# Mutating a nanobody against a tetratricopeptide repeat protein

The target was a tetratricopeptide repeat-containing protein from Bacteroidota: MNNDRLSHLLAFFEEDPDDPFNIYALATEYLKSDLTKSRVLFENLLQNHPDYLATYYHAAQLYFDLEEMELAKTTYLKGIETATIQKKDKALKELKGAYQLFLDELTED

The starting binder was a 123-residue nanobody: QLQLVETGGGLVKPGGSLRLSCVVSGFNILAYYFAWVRQAPGKELEWVSTIIPIFGLFYYEDSVRGRFTISTDNAKNTLYLQMSSLKPEDTAVYYCARNQNRGGRNLDMLDPWGQGTQVTVSS

The two are predicted to dock like this:
Amino acid sequence: MNNDRLSHLLAFFEEDPDDPFNIYALATEYLKSDLTKSRVLFENLLQNHPDYLATYYHAAQLYFDLEEMELAKTTYLKGIETATIQKKDKALKELKGAYQLFLDELTED
Amino acid sequence: QLQLVETGGGLVKPGGSLRLSCVVSGFNILAYYFAWVRQAPGKELEWVSTIIPIFGLFYYEDSVRGRFTISTDNAKNTLYLQMSSLKPEDTAVYYCARNQNRGGRNLDMLDPWGQGTQVTVSS
């Protein structure tokens, strides 16, 4: 089931591994099953495609799930900055909301 | 501190084989992408292959496809380039380098580099 979609996304990635959509699609699919591979792909996006806005929400959430709190914080803030520059109001609101929830969870203790 | 060290170069006859090793220190090879690059005497750097270890994906320049084979040993944190059917035009210094997670052929994104290992194919 998931193997058919994963195989399809892997084929696109193999054809052009530098295309940010191909990296992103594969990275998000791996969130379901292999966080190590997902992390490698999201870190590729953060390094090589910093203007690819879709990255930031998922990469920051992944860092939080992996207990990488400083990386999560930095990634949310960079995403907010990028969404502001690109004037993407919907994405900006989503990132700010997610960032606030992240901050709330850090202080819940 | 990332360090890459190539070994395995040498003198070989046309049609011969060599295996190059790239031993990586300071981090896990599964976290990054890599490239093999070569420089023949008096020529510009030439991309040879791109290596994405975590996915087992290896891309080859057209003139070496079918003759060169990449493999990895994750336990030894090492990348290999098996070279077969070597030709005089394969004579070069061979470098491994970290690809700044691009996965492409762009030499400008390679950092750091190993010191290189000399391959000489001659009668």

The site on the target combined helical residues (Leu10, Phe13, Glu14, Tyr30, Thr36, Lys37, Val40, Leu41, Glu43, Asn44, Gln47 and Asn48) with the loop residues Pro17 and Asp18.

All structures and binding outcomes here were computed, and none came from an assay. Numbering is sequential along each chain and follows no antibody scheme. Each mutant was compared with the parent, meaning the best design up to that point.

## p.Leu57Glu

Under p.Leu57Glu, the interface was predicted to become weaker. The mutation put a negative charge in place of a hydrophobic side chain in CDR2, the nanobody's second binding loop. Neither design could be placed reliably on the target, so no contact explained the loss.

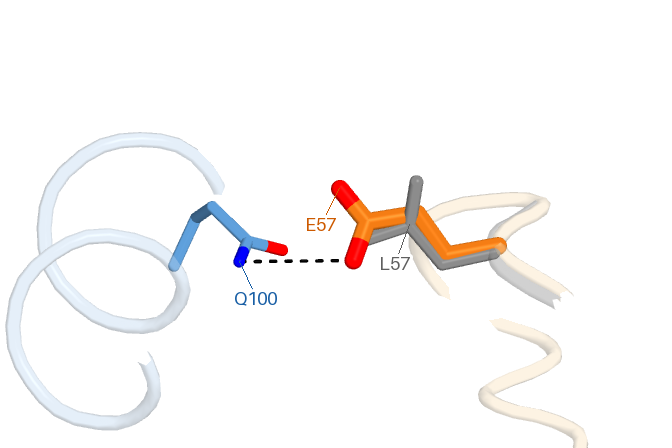
p.Leu57Glu near target Gln100, with the parent laid onto the mutant's pose, the old side chain in gray, the new one in orange and the target in blue. Throughout, dashed lines are the polar contacts of just the one model drawn; the discussion ignores those that don't recur across predictions.

## p.Phe55Gly

Carrying p.Phe55Gly, the modelled complex appeared less stable than the parent. Glycine removed an aromatic ring from CDR2 and may have loosened the loop, although the binding geometry remained uncertain.

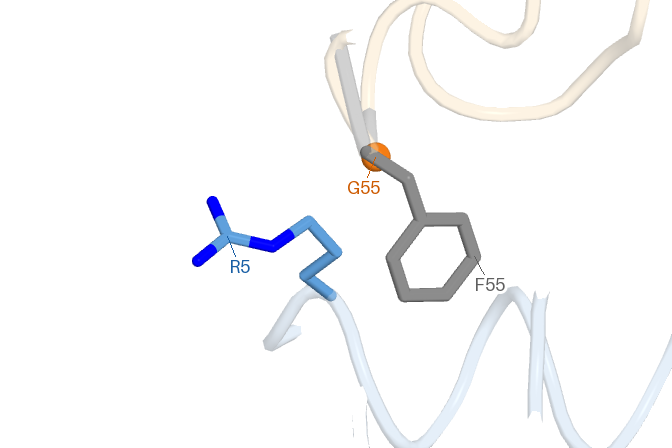
p.Phe55Gly near target Arg5, with the parent laid onto the mutant's pose.

## p.Phe55Val

Following p.Phe55Val, the complex showed impaired binding in the prediction. Valine kept the position hydrophobic but shortened its reach. Together with the glycine mutant, this suggested that a large side chain was useful here, though there was no dependable pose to confirm it.

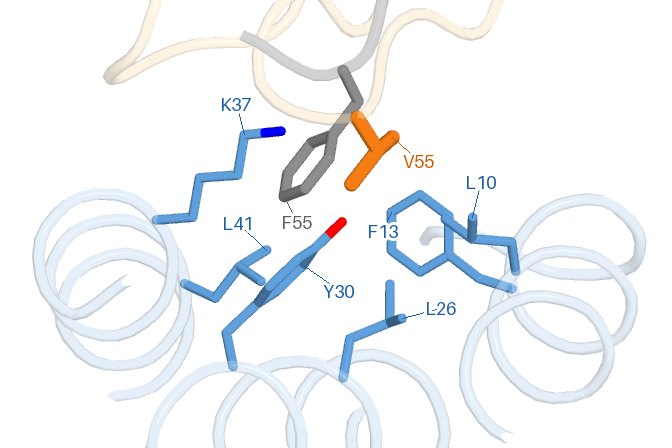
p.Phe55Val with target Leu10, Phe13, Leu26, Tyr30, Lys37 and Leu41.

## p.Tyr59Trp

With p.Tyr59Trp, the nanobody was predicted to be a far better binder than the parent. It now took up a well-defined position, with Trp59 in CDR2 lying against target Glu14 and Pro17 and hydrogen bonding to the Glu14 backbone.

Tryptophan offers a broad face that suits a proline ring, along with an NH that can donate to a backbone carbonyl. That combination plausibly anchored the loop. This mutant became the parent.

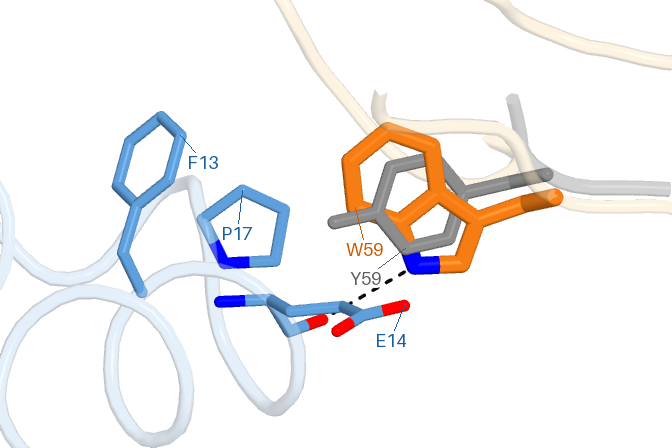
p.Tyr59Trp with target Phe13, Glu14 and Pro17.

## p.Ile52Val

The p.Ile52Val mutant was computed to bind much less strongly than the parent. Ile52 in CDR2 had rested against target Phe13, whereas valine made no lasting contact with the target. Valine is only one carbon smaller, so the fit against this ring apparently depended on reach as well as hydrophobicity.

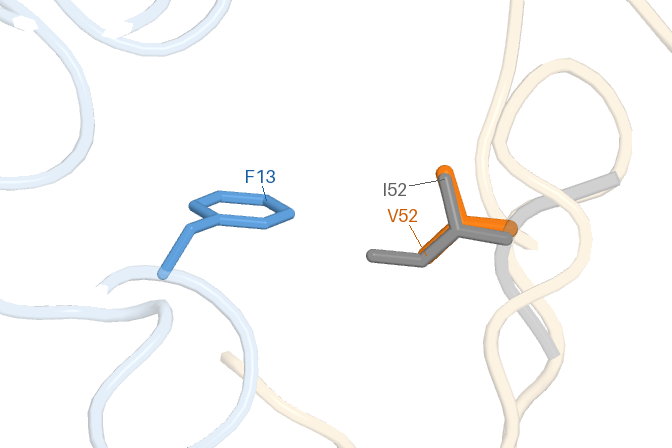
p.Ile52Val with target Phe13.

## p.Leu57Lys

The p.Leu57Lys mutation was expected to lower affinity sharply. In the parent, Leu57 nestled against target Phe13 and Glu14, but with lysine the nanobody had no reliable placement. A positive charge might look like a good partner for Glu14, yet any attraction was probably outweighed by the loss of nonpolar cover for Phe13.

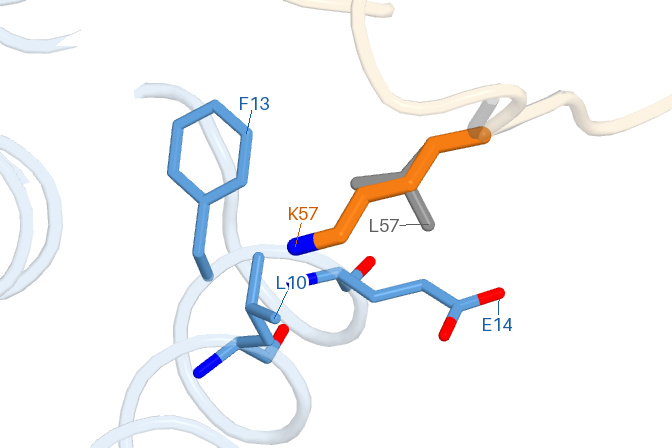
p.Leu57Lys laid onto the parent's pose, with target Leu10, Phe13 and Glu14.

## p.Leu57Thr/p.Arg102Asn

Under p.Leu57Thr/p.Arg102Asn, the predicted interface became far weaker. Leu57 had touched target Phe13 and Glu14, and Arg102 in CDR3 had leaned on target Asn48. The mutant lacked a convincing pose. Threonine may have been too short and polar for Phe13, but the effects of the two mutations could not be separated.

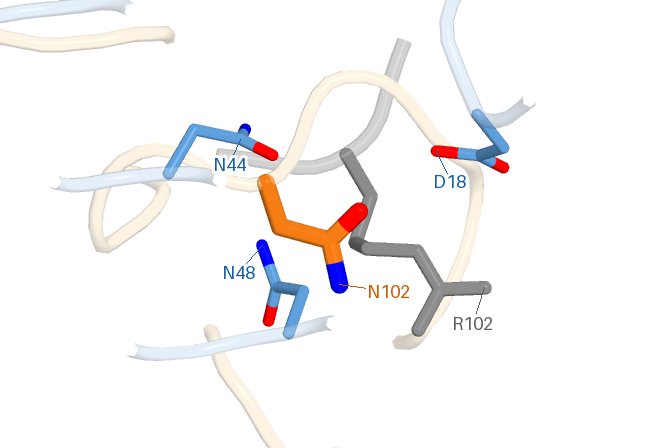
p.Arg102Asn with target Asp18, Asn44 and Asn48.

## p.Ala31Leu/p.Arg102His

Carrying p.Ala31Leu/p.Arg102His, the modelled complex appeared less stable than the parent. Ala31 in CDR1 had only grazed target Val40, and the larger leucine merely brushed Thr36 and Val40. His102 gave up arginine's contact with target Asn48 to sit against Asp18 and hydrogen bond to it. A new hydrogen bond thus did not guarantee a gain, and the contacts left the cause of the decline unclear.

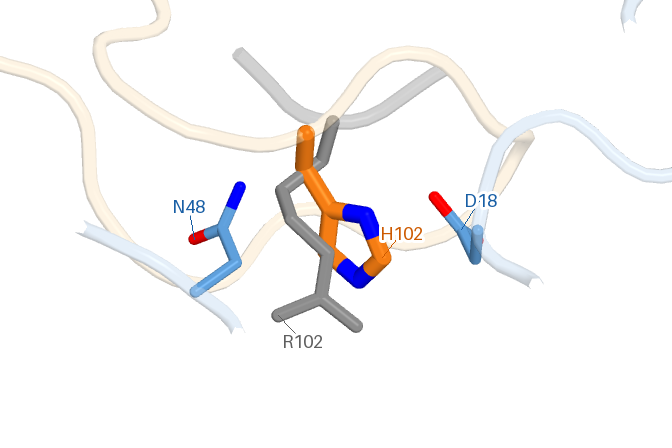
p.Arg102His with target Asp18 and Asn48.

## p.Arg102Ser/p.Gly103Leu

Following p.Arg102Ser/p.Gly103Leu, predicted binding was impaired. Ser102 traded the contact with target Asn48 for a hydrogen bond to Asp18. Leu103 pressed against target Pro17 and Asp18 but lacked the backbone hydrogen bond that glycine had made to Asp18. Binder Gln100 also gained a contact with target Gln47.

Glycine can adopt backbone shapes that are difficult for leucine, so losing it may have cost more than the added packing returned. Losing Arg102 could equally have contributed.

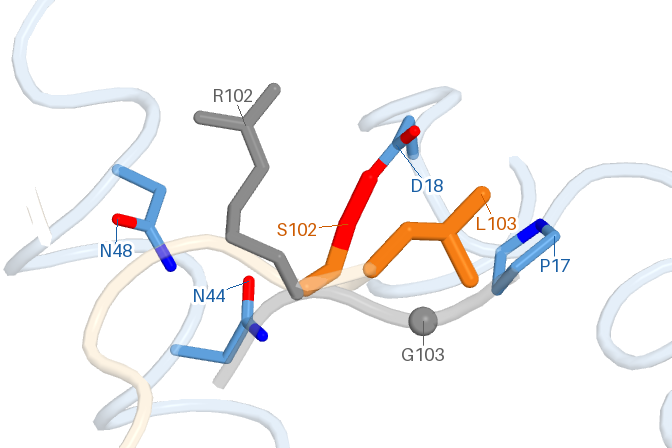
p.Arg102Ser/p.Gly103Leu with target Pro17, Asp18, Asn44 and Asn48.

## p.Ile54Glu/p.Trp59Arg

With p.Ile54Glu/p.Trp59Arg, the nanobody was predicted to be a far poorer binder than the parent. Ile54 in CDR2 had fitted against target Thr36, Lys37 and Val40, while Trp59 had engaged Glu14 and Pro17. With both replaced by charged residues, the pose became uncertain. Charged groups are costly to remove from water, so either mutation might have disrupted the packing.

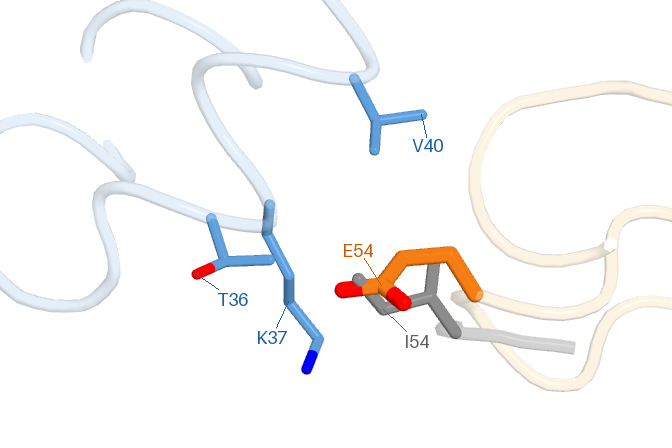
p.Ile54Glu with target Thr36, Lys37 and Val40.

## p.Leu57Asn

The p.Leu57Asn mutant was computed to bind much less strongly than the parent. Leucine's contacts with target Phe13 and Glu14 gave way to an unsettled pose. Asparagine is close to leucine in size and carries no charge, which suggested that polarity alone was enough to upset this patch.

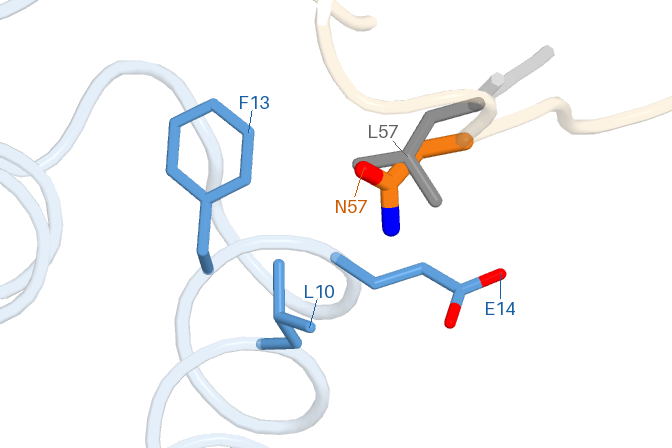
p.Leu57Asn with target Leu10, Phe13 and Glu14.

## p.Asn101Tyr

The p.Asn101Tyr mutation was expected to raise affinity. Asn101 in CDR3 had touched target Asn44 and formed backbone hydrogen bonds to Asn44 and Asn48. Tyrosine preserved all of this and extended the packing to Val40 and Glu43.

The ring probably helped by covering more of the helix while leaving the backbone interactions in place. This mutant, which retained Trp59, became the parent.

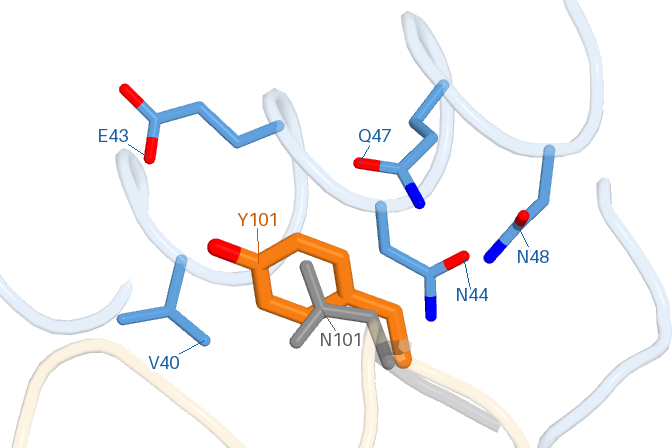
p.Asn101Tyr with target Val40, Glu43, Asn44, Gln47 and Asn48.

## p.Tyr101Glu/p.Arg102Tyr

Under p.Tyr101Glu/p.Arg102Tyr, the interface was predicted to become far weaker. Tyr101 had covered target Val40, Glu43 and Asn44, with Arg102 against Asn48, but the mutant could not be positioned with confidence. Glutamate removed the ring and may have been repelled by Glu43, although the new tyrosine at 102 could also have done harm.

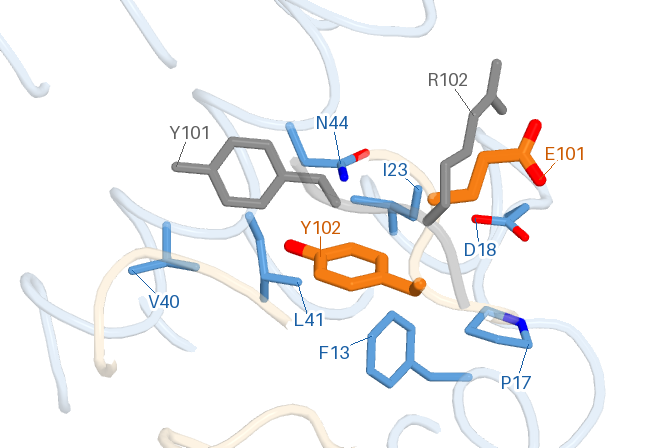
p.Tyr101Glu/p.Arg102Tyr with target residues including Phe13, Pro17, Asp18, Val40 and Asn44.

## p.Tyr33Asn/p.Leu57Tyr

Carrying p.Tyr33Asn/p.Leu57Tyr, the modelled complex appeared much less stable than the parent. Tyr33 in CDR1 had hydrogen bonded to target Asn44, and Leu57 had met Phe13 and Glu14. No trustworthy pose emerged for the mutant. Asparagine may have been too short to keep the bond, or tyrosine too bulky at 57, but neither was tested alone.

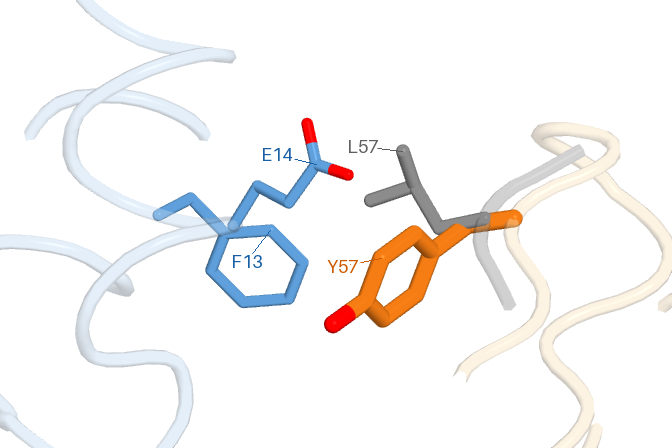
p.Leu57Tyr laid onto the parent's pose, with target Phe13 and Glu14.

## p.Leu57Arg

Following p.Leu57Arg, predicted binding was severely impaired. Without leucine against target Phe13 and Glu14, the nanobody again lacked a clear placement. As with lysine, the nearby glutamate did not make a positive charge welcome, consistent with a preference for a compact hydrophobic side chain.

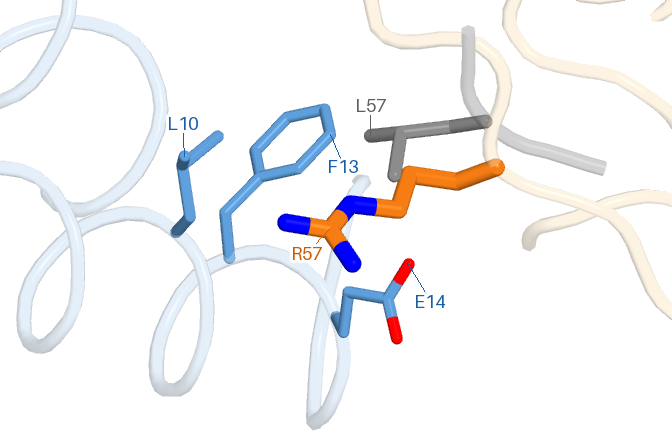
p.Leu57Arg with target Leu10, Phe13 and Glu14.

## p.Phe58Thr/p.Gln100Leu

With p.Phe58Thr/p.Gln100Leu, the nanobody was predicted to be a better binder than the parent. Position 58 in CDR2 made no persistent target contact before or after, and position 100 in CDR3 kept its backbone hydrogen bond to target Asn48. These contacts did not explain the gain. An effect on loop shape was possible, but neither mutation could be credited alone. Both were kept.

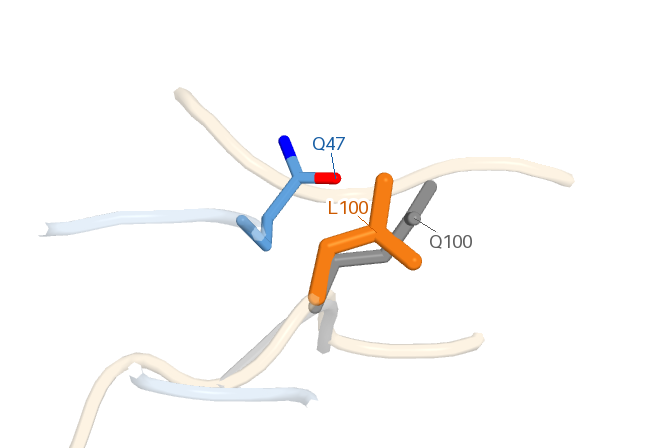
p.Gln100Leu with target Gln47.

## The best design: p.Phe58Thr/p.Tyr59Trp/p.Gln100Leu/p.Asn101Tyr

The best design had a confidently modelled interface and was predicted to bind far better than the start: QLQLVETGGGLVKPGGSLRLSCVVSGFNILAYYFAWVRQAPGKELEWVSTIIPIFGLTWYEDSVRGRFTISTDNAKNTLYLQMSSLKPEDTAVYYCARNLYRGGRNLDMLDPWGQGTQVTVSS

In this complex, Tyr101 also reached target Gln47 and hydrogen bonded to Glu43. Trp59 still rested on target Pro17, although its earlier contacts with Glu14 were no longer evident.

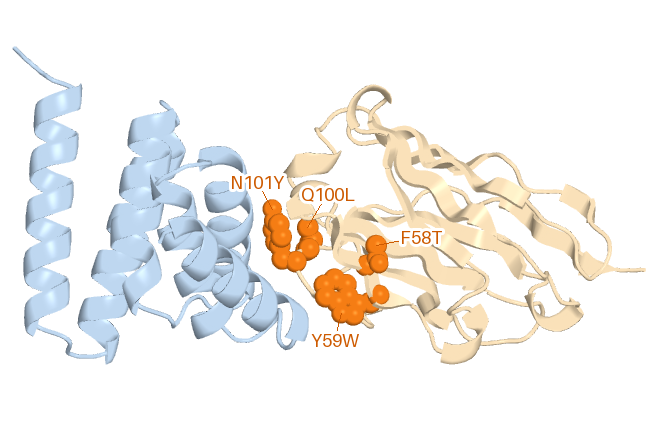
The whole final complex, with the target in pale blue, the binder in pale orange and the side chains that differ from the start as orange spheres.

## What this target wants from a binder

The predictions favored a hydrophobic CDR2 face. Binder Ile52 and Leu57 covered target Phe13, Ile54 met Thr36, Lys37 and Val40, and Phe55 lay against Tyr30, Lys37 and Leu41. Beside target Pro17, tryptophan was strongly preferred to tyrosine at binder position 59.

In CDR3, they favored an aromatic ring at 101 lying along the target helix from Val40 to Gln47, with binder Met109 also touching Gln47. Hydrogen bonds completed the interface, running from binder Tyr33 to target Asn44, and through backbone atoms from Leu100 to Asn48, Tyr101 to Asn44 and Asn48, and Gly103 to Asp18.

The predictions disfavored smaller side chains at binder positions 52 and 55, and charged or polar ones at 57. Charges at 54, 59 or 101 and replacements of Tyr33, Arg102 or Gly103 also looked risky, although that evidence came only from double mutants.